Nanobody variants against Arabidopsis pyridoxal reductase

The target is chloroplastic pyridoxal reductase (PLR1) from Arabidopsis thaliana.

Target sequence: CSNNTSNITTFKPLKLPLFWPWQKVKMGPLSVSPMGFGTWAWGNQLLWGYQTSMDDQLQQAFELALENGINLFDTADSYGTGRLNGQSERLLGKFIKESQGLKGKQNEVVVATKFAAYPWRLTSGQFVNACRASLDRLQIDQLGIGQLHWSTASYAPLQELVLWDGLVQMYEKGLVRAVGVSNYGPQQLVKIHDYLKTRGVPLCSAQVQFSLLSMGKEQLEIKSICDELGIRLISYSPLGLGMLTGKYSSSKLPTGPRSLLFRQILPGLEPLLLALSEIAKKRGKTMPQVAINWCICKGTVPIPGIKSVRHVEDNLGALGWKLTNDEQLQLEYAAKESPKSMIQNIFQTR

Starting nanobody, numbered sequentially along the chain: QVQLVETGGGLVQPGGSLRLSCTASGFTFSNWAMHWVRQAPGKGLEWLSSDSPSGGTTSYADSVKGRFTISRDNAKNTLYLQMNSLQPDDTAVYFCARETIKVGYSSWMDYWGQGTQVTVSS

Co-folded model of the target and the binder:
Amino acid sequence: CSNNTSNITTFKPLKLPLFWPWQKVKMGPLSVSPMGFGTWAWGNQLLWGYQTSMDDQLQQAFELALENGINLFDTADSYGTGRLNGQSERLLGKFIKESQGLKGKQNEVVVATKFAAYPWRLTSGQFVNACRASLDRLQIDQLGIGQLHWSTASYAPLQELVLWDGLVQMYEKGLVRAVGVSNYGPQQLVKIHDYLKTRGVPLCSAQVQFSLLSMGKEQLEIKSICDELGIRLISYSPLGLGMLTGKYSSSKLPTGPRSLLFRQILPGLEPLLLALSEIAKKRGKTMPQVAINWCICKGTVPIPGIKSVRHVEDNLGALGWKLTNDEQLQLEYAAKESPKSMIQNIFQTR
Amino acid sequence: QVQLVETGGGLVQPGGSLRLSCTASGFTFSNWAMHWVRQAPGKGLEWLSSDSPSGGTTSYADSVKGRFTISRDNAKNTLYLQMNSLQPDDTAVYFCARETIKVGYSSWMDYWGQGTQVTVSS
């Protein structure tokens, strides 16, 4: 413990930033923090155990992220279970509006939301109206990034063209500053990029599952295409729904429906989890911090979830340092040696 | 069209047993993990149990472990929940649901049945 008297009536040292301004990344016209946060857990009773009694802690976690320079927050119009449909967007909007640190600067937060490709969204006007509904729930005039949540190419290709036109209209009407997609595979990503380009709309981001558990040939091809076309890859589930945290084992599974997936996959991850643990110990970091840092080192913007103040504190420790090239290769080799990995979202295209 | 239909609910005394069935149509049932979820009056959704596509791996919530057993018959496209030692706080509408791993989607499950009411009272 400290015996230093500097805490009595003296000035405290200035807080050093977790990352420097030049470490922000370009996402079309946007400048975003090298890590963002996802809000999938906000309103998700079934998978994440959300209760309204958690809202104060979620708000404190949001403020902590802001205080440390995070400006990217990812949500979706489909987030929230049952009667809490849309709750994630409502909470984010509330926290932005109530933030004292954002007073007069609410537009400096980059809000990214996603519009579900529901089967009843069959006209471009309907898709634009989904965006307006999101803006209403968020209580903001303009999104940073409007994203099509998944492609309908594999089952409703005519619908997809309508949704692409909706994205064009959102951009032209000034409802979004940038346009993105989620769960697009390599072929479909090139197609939408070219389609939007001929309409004068840059494709600024692509969001896919990308992590040490999800870095197979197809995910690496998506990353390569993003690099070639100037699209920023946003990596979701950078911790593999918690499998990369070191918190769980075959004898200590998470509560809830994730437990089936963990029972099937976690026993096959020992080489990767050992490599994560070894590097974390050597660097004085946590396993989540190493896993998130790896995503950053690959040139992606990871968006781990906000569930508590403690989780945000830990995740912020992924910033301000870099894995060496040897450490990255060690993790990648261990991931390839592990007999299990995460499967891709069923709607990710080719 | 994907459809899930739950049956087997009803009124039972504390300590009693019920077996719920969920009949699936419109998709290849044997390729999908399935879940049982319940909602008590005025409460949120509570996950109870999951069964892998083959039926070889199962998982249970602590609240029902040892009392409830999930199973499936892929030849009949039917999921089951055997519920033993029922107590009044097991009173709820019970749903079966198909798992889809759409990370970032609001529910872990994309298709749900209409539910079947289970009431445990003396």

Every structure and every effect on binding described here is computed rather than measured.

The first mutant changes lysine 102 to methionine and serine 107 to threonine, both in the binder's CDR3 loop, and predicted affinity stays about the same. Met102 keeps the lysine's contacts with target Asn345 and Phe347 but trades Ile346 for Trp150. Thr107, like the serine, finds no lasting partner. Elsewhere, hydrogen bonds appear from binder Val103 and Ser106, while binder Val37 leaves target Leu46. The starting design remains the incumbent, the best design so far and the parent of the next mutant.

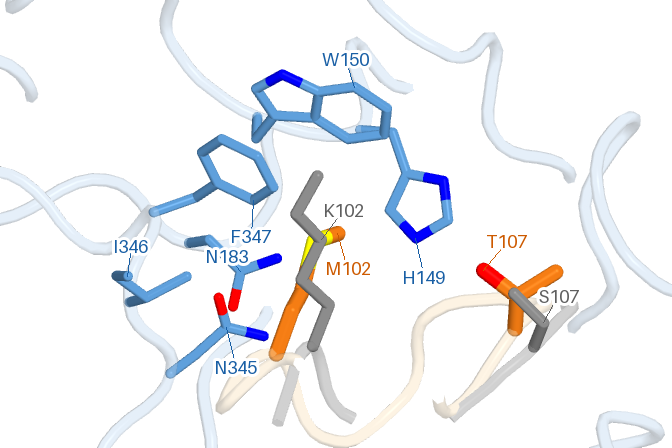
Lysine 102 to methionine and serine 107 to threonine, with old side chains in gray, new ones in orange and target residues, including Trp150, Asn345 and Phe347, in blue. These views use one predicted model apiece and draw its polar contacts as dashes; only those that persist from model to model count as bonds in the text.

With lysine 102 to tyrosine and glycine 104 to tyrosine in CDR3, the nanobody is predicted to bind worse. Gly104 lies just within reach of target Trp40, Tyr79 and His149, where there may be little room for a ring. The mutant cannot be placed reliably, however, so neither tyrosine can be singled out. Both are dropped.

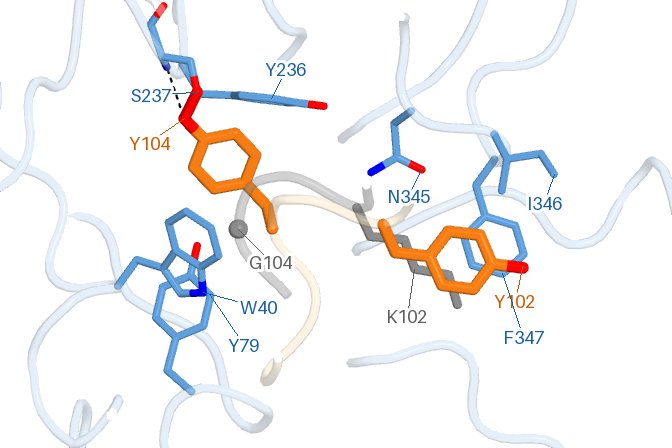
Lysine 102 to tyrosine and glycine 104 to tyrosine, with target Trp40, Tyr79, Tyr236 and Phe347.

Changing threonine 100 to tryptophan and serine 107 to asparagine, again in CDR3, is predicted to weaken binding. Thr100 only grazes target Ile346 and Ser107 has no stable contact, so little is given up directly. The bulky indole may disturb the loop, but the modelled complex is too uncertain to tell. The incumbent stands.

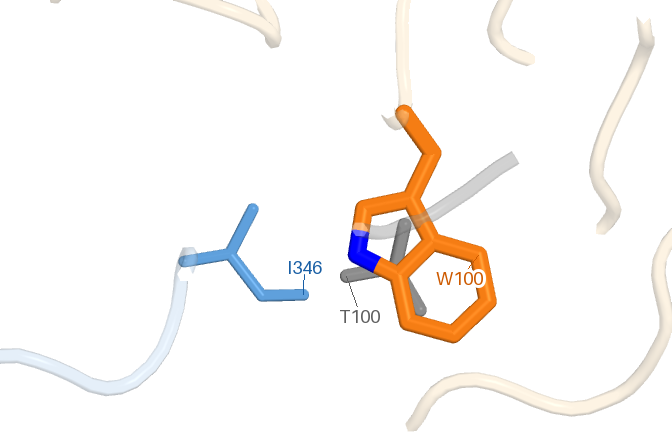
Threonine 100 to tryptophan, with target Ile346.

Next come isoleucine 101 to tyrosine and serine 107 to aspartate, and the modelled interaction gets stronger. Ile101 rested only on target Ile343. The larger tyrosine reaches target Leu241 and the stretch from Met342 to Asn345, hydrogen bonds to Gln209, and pairs its backbone with that of Ile346. Asp107 gains a hydrogen bond to target Thr81. A ring with a polar tip seems suited to this mixed surface, though either substitution could supply the gain. This mutant becomes the incumbent.

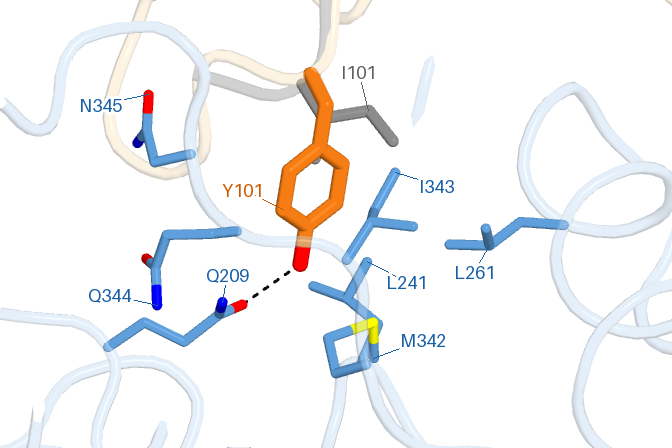
Isoleucine 101 to tyrosine, with target Gln209, Leu241 and Met342 through Asn345.

On changing framework tryptophan 47 to methionine alone, predicted affinity falls sharply. The tryptophan lies against target Gly256 and Pro257, and without it no dependable binding arrangement emerges. Glycine and proline offer a good seat for a flat ring, which a thin, flexible methionine probably cannot cover. Trp47 stays.

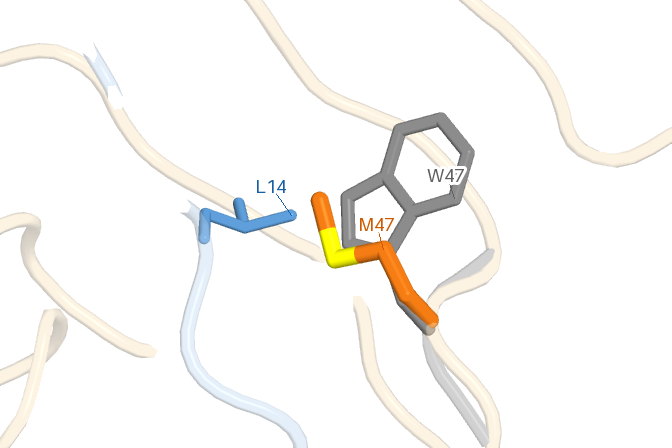
Tryptophan 47 to methionine, with the old binder overlaid on the new pose and target Leu14 drawn.

The CDR3 mutant with tyrosine 105 to isoleucine and aspartate 107 to valine is far inferior by the score. In the incumbent, Tyr105 sits among target Ser78, Tyr118, Trp150 and Phe347, and Asp107 hydrogen bonds to target Thr81. Isoleucine may fill that aromatic site poorly, and a valine side chain cannot hydrogen bond, but the new contacts are uncertain. Neither substitution is kept.

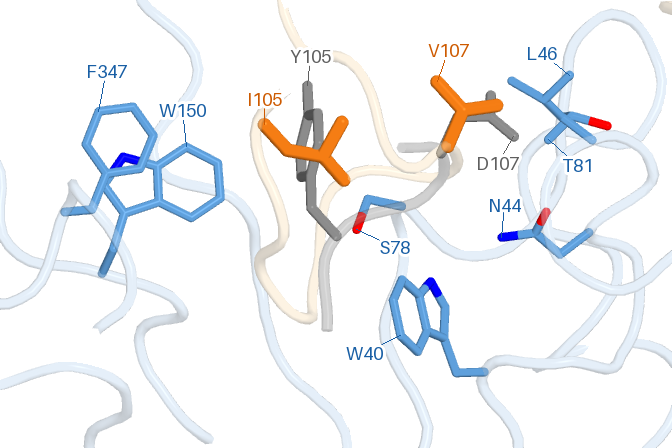
Tyrosine 105 to isoleucine and aspartate 107 to valine, with target Ser78, Thr81, Trp150 and Phe347.

Returning tyrosine 101 to isoleucine while changing tryptophan 108 to tyrosine makes the modelled interaction much weaker. Trp108, also in CDR3, spans a hydrophobic patch of target Leu47, Leu241, Pro257 and Leu261. A smaller, more polar ring would plausibly cover less of it, just as isoleucine covered less than Tyr101. The mutant has no trustworthy placement to separate these effects, and the incumbent is unchanged.

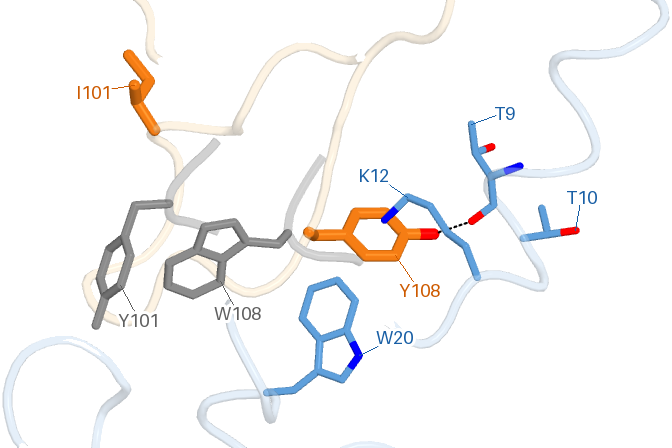
Tyrosine 101 to isoleucine and tryptophan 108 to tyrosine, with the old binder overlaid on the new pose and target Thr9, Thr10, Lys12 and Trp20 drawn.

Serine 50 to arginine in CDR2, paired with aspartate 107 to leucine, is predicted to weaken binding greatly. Ser50 sits against target Leu260, an unpromising neighbour for a long, charged side chain, and leucine cannot reproduce the aspartate's bond to target Thr81. Both explanations are inferences from the incumbent, since the mutant's position is unresolved. The pair is discarded.

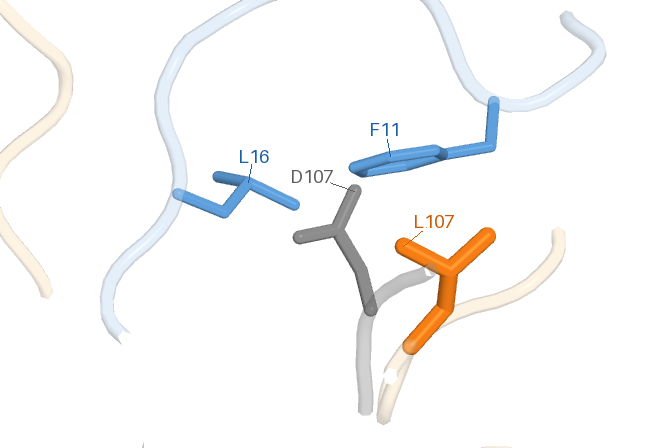
Aspartate 107 to leucine, with the old binder overlaid on the new pose and target Phe11 and Leu16 drawn.

A mutant combining serine 50 to phenylalanine with lysine 102 to isoleucine is predicted to bind far worse. Phenylalanine would suit target Leu260 chemically, so any trouble at position 50 is more likely one of size. The branched isoleucine may also fit poorly where the lysine lay along target Ile346 and Phe347. No convincing complex results, and the incumbent holds.

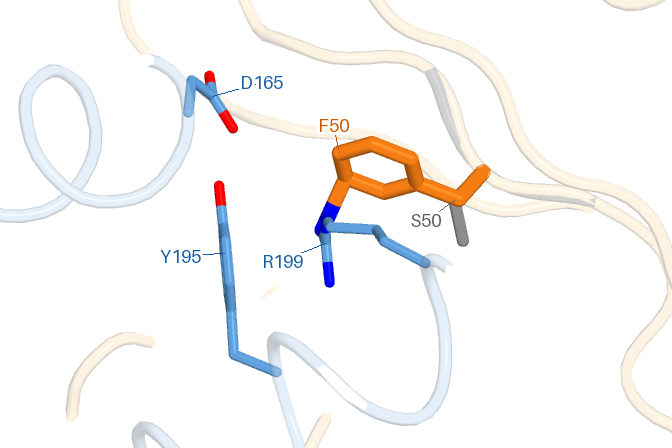
Serine 50 to phenylalanine, with the old binder overlaid on the new pose and target Asp165, Tyr195 and Arg199 drawn.

With serine 50 to glycine in CDR2 and serine 106 to lysine in CDR3, predicted affinity rises sharply. Lys106 keeps the serine's hydrogen bonds to target Asn44 and the backbones of Ser78 and Gly80, adds one to Asn85, and leans on Ser78. Its backbone also bonds to target Trp40, as that of binder Tyr105 lets go. A long side chain ending in an amine appears well matched to these polar loops. Gly50 only brushes target Leu260, but binder His35 now meets that leucine, perhaps using the freed space. The two contributions are not separated, and both substitutions pass into the new incumbent.

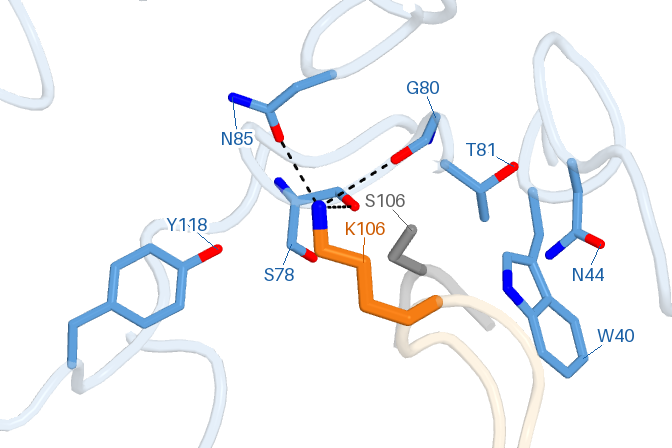
Serine 106 to lysine, with target Trp40, Asn44, Ser78, Gly80 and Asn85.

Serine 52 to asparagine in CDR2 and valine 103 to tryptophan in CDR3 leave the modelled interaction essentially unchanged. Asn52, like the serine, skims target Leu260 and Gln264. Trp103 retains target Trp40 and the backbone bond to Asn345, leaves Tyr236, and reaches Gln209, Leu241, Met342 and Ile343. Meanwhile, binder Tyr101 loses its bond to target Gln209 and its contacts with Met342 and Ile343. The two rings seem to compete for one surface, and the mutant is not carried forward.

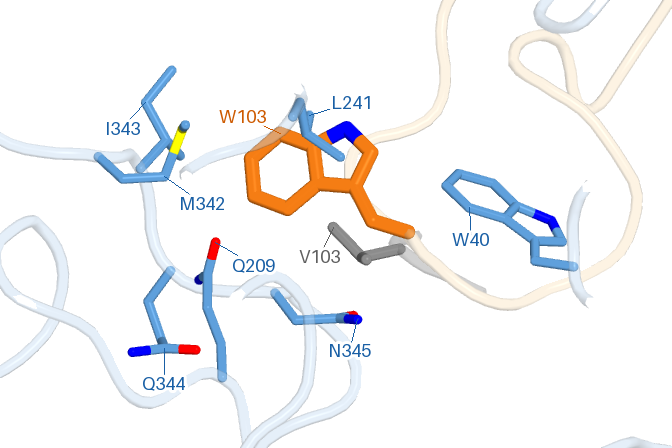
Valine 103 to tryptophan, with target Trp40, Gln209, Leu241, Met342 and Ile343.

The CDR2 mutant with aspartate 51 to methionine and serine 52 to threonine is slightly superior by the score. Thr52 settles against target Leu260 and Gln264, which the serine hardly reached, plausibly through its extra methyl group. Position 51 stays at the fringe of target Leu260, so the contacts reveal no role for the methionine. Binder Trp47 picks up target Ser259, while binder Tyr101 loses target Met342. This mutant takes over as the incumbent.

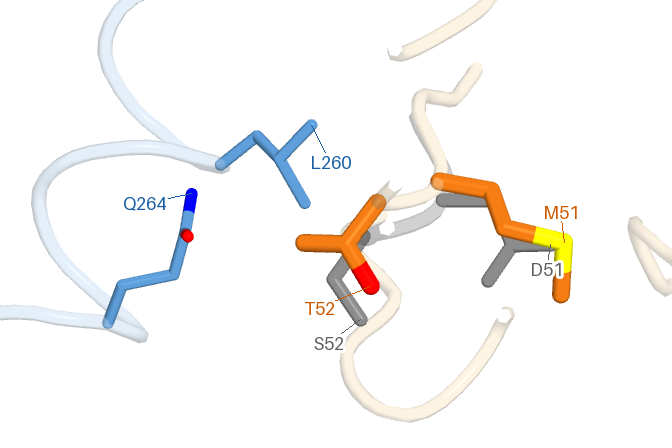
Aspartate 51 to methionine and serine 52 to threonine, with target Leu260 and Gln264.

After tryptophan 47 to leucine and valine 103 to leucine, the nanobody is predicted to bind much worse. Trp47 covered target Gly256, Pro257 and Ser259, and Val103 fitted against target Trp40, Tyr236 and Asn345. Where the leucines sit is unclear. Loss of the framework ring is a likely cause, given the methionine result at position 47, although Leu103 may contribute. Neither is retained.

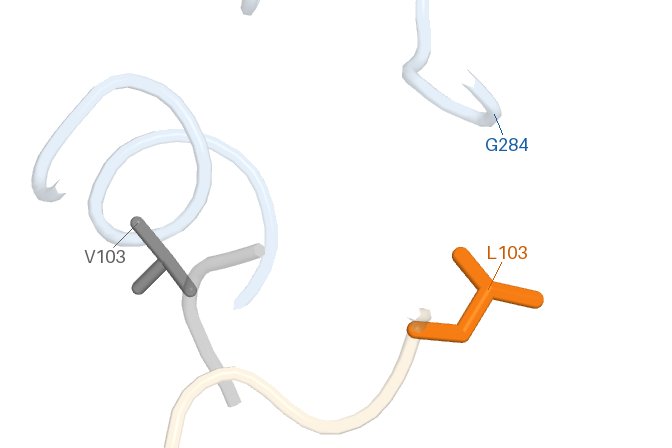
Valine 103 to leucine, with the old binder overlaid on the new pose and target Gly284 drawn.

When tyrosine 101 to asparagine accompanies lysine 102 to tyrosine, predicted affinity falls. Asn101 preserves the backbone pairing with target Ile346 and rests against it, but gives up the ring's contacts with Leu261, Ile343, Gln344 and Asn345. Tyr102 keeps target Phe347, exchanges Ile346 for Asn345, and hydrogen bonds to His149 and Asn183. Binder Val103 also loses packing against target Tyr236 and Asn345. The new polar contacts apparently do not repay the lost packing, and the incumbent stays.

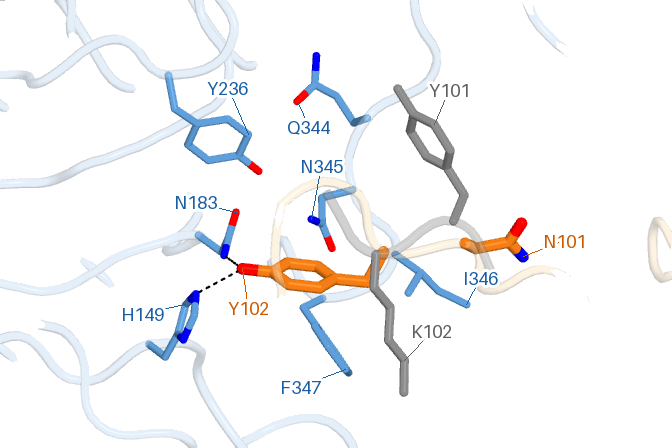
Tyrosine 101 to asparagine and lysine 102 to tyrosine, with target His149, Asn183, Asn345, Ile346 and Phe347.

The best design overall carries serine 50 to glycine, aspartate 51 to methionine, serine 52 to threonine, isoleucine 101 to tyrosine, serine 106 to lysine and serine 107 to aspartate. It is predicted to bind far better than the start, and its interface is modelled with confidence.

Its sequence: QVQLVETGGGLVQPGGSLRLSCTASGFTFSNWAMHWVRQAPGKGLEWLSGMTPSGGTTSYADSVKGRFTISRDNAKNTLYLQMNSLQPDDTAVYFCARETYKVGYKDWMDYWGQGTQVTVSS

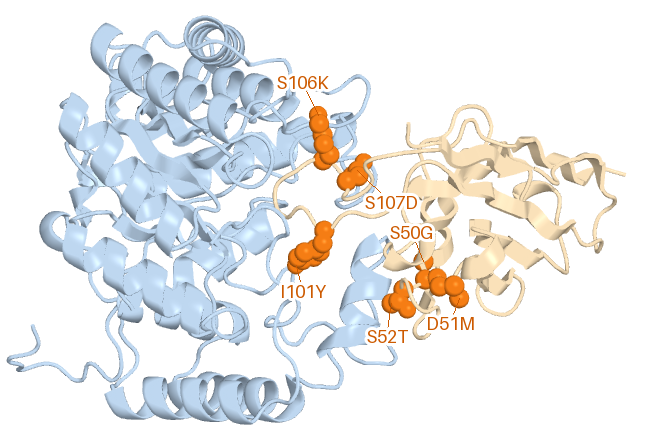
The whole final complex, with the target in pale blue, the binder in pale orange and side chains that differ from the start as orange spheres.

Against this target, the predictions favor a CDR3 that combines aromatic packing with hydrogen bonds to the target's loops. Binder Tyr101 covers target Ile343 to Asn345, binder Tyr105 sits among target Tyr118, Trp150 and Phe347, and binder Trp108 fills the leucine-rich patch beside target Pro257. The preferred polar residues are a long donor, lysine, at 106 and a short acceptor, aspartate, at 107, which in the best design bonds to the backbones of target Leu46 and Leu47. Valine suffices at 103. Outside CDR3, the predictions favor tryptophan at 47 over target Gly256 and Pro257, with glycine at 50 and, more modestly, threonine at 52 around target Leu260.

They disfavor bulky residues at binder positions 50, 100 and 104, smaller replacements for the rings at 47, 101, 105 and 108, and hydrophobic residues at 107. No mutant that replaces Lys102 is predicted to bind better. Only position 47 is tested by a lone substitution, so the other preferences are inferred from pairs and are less certain.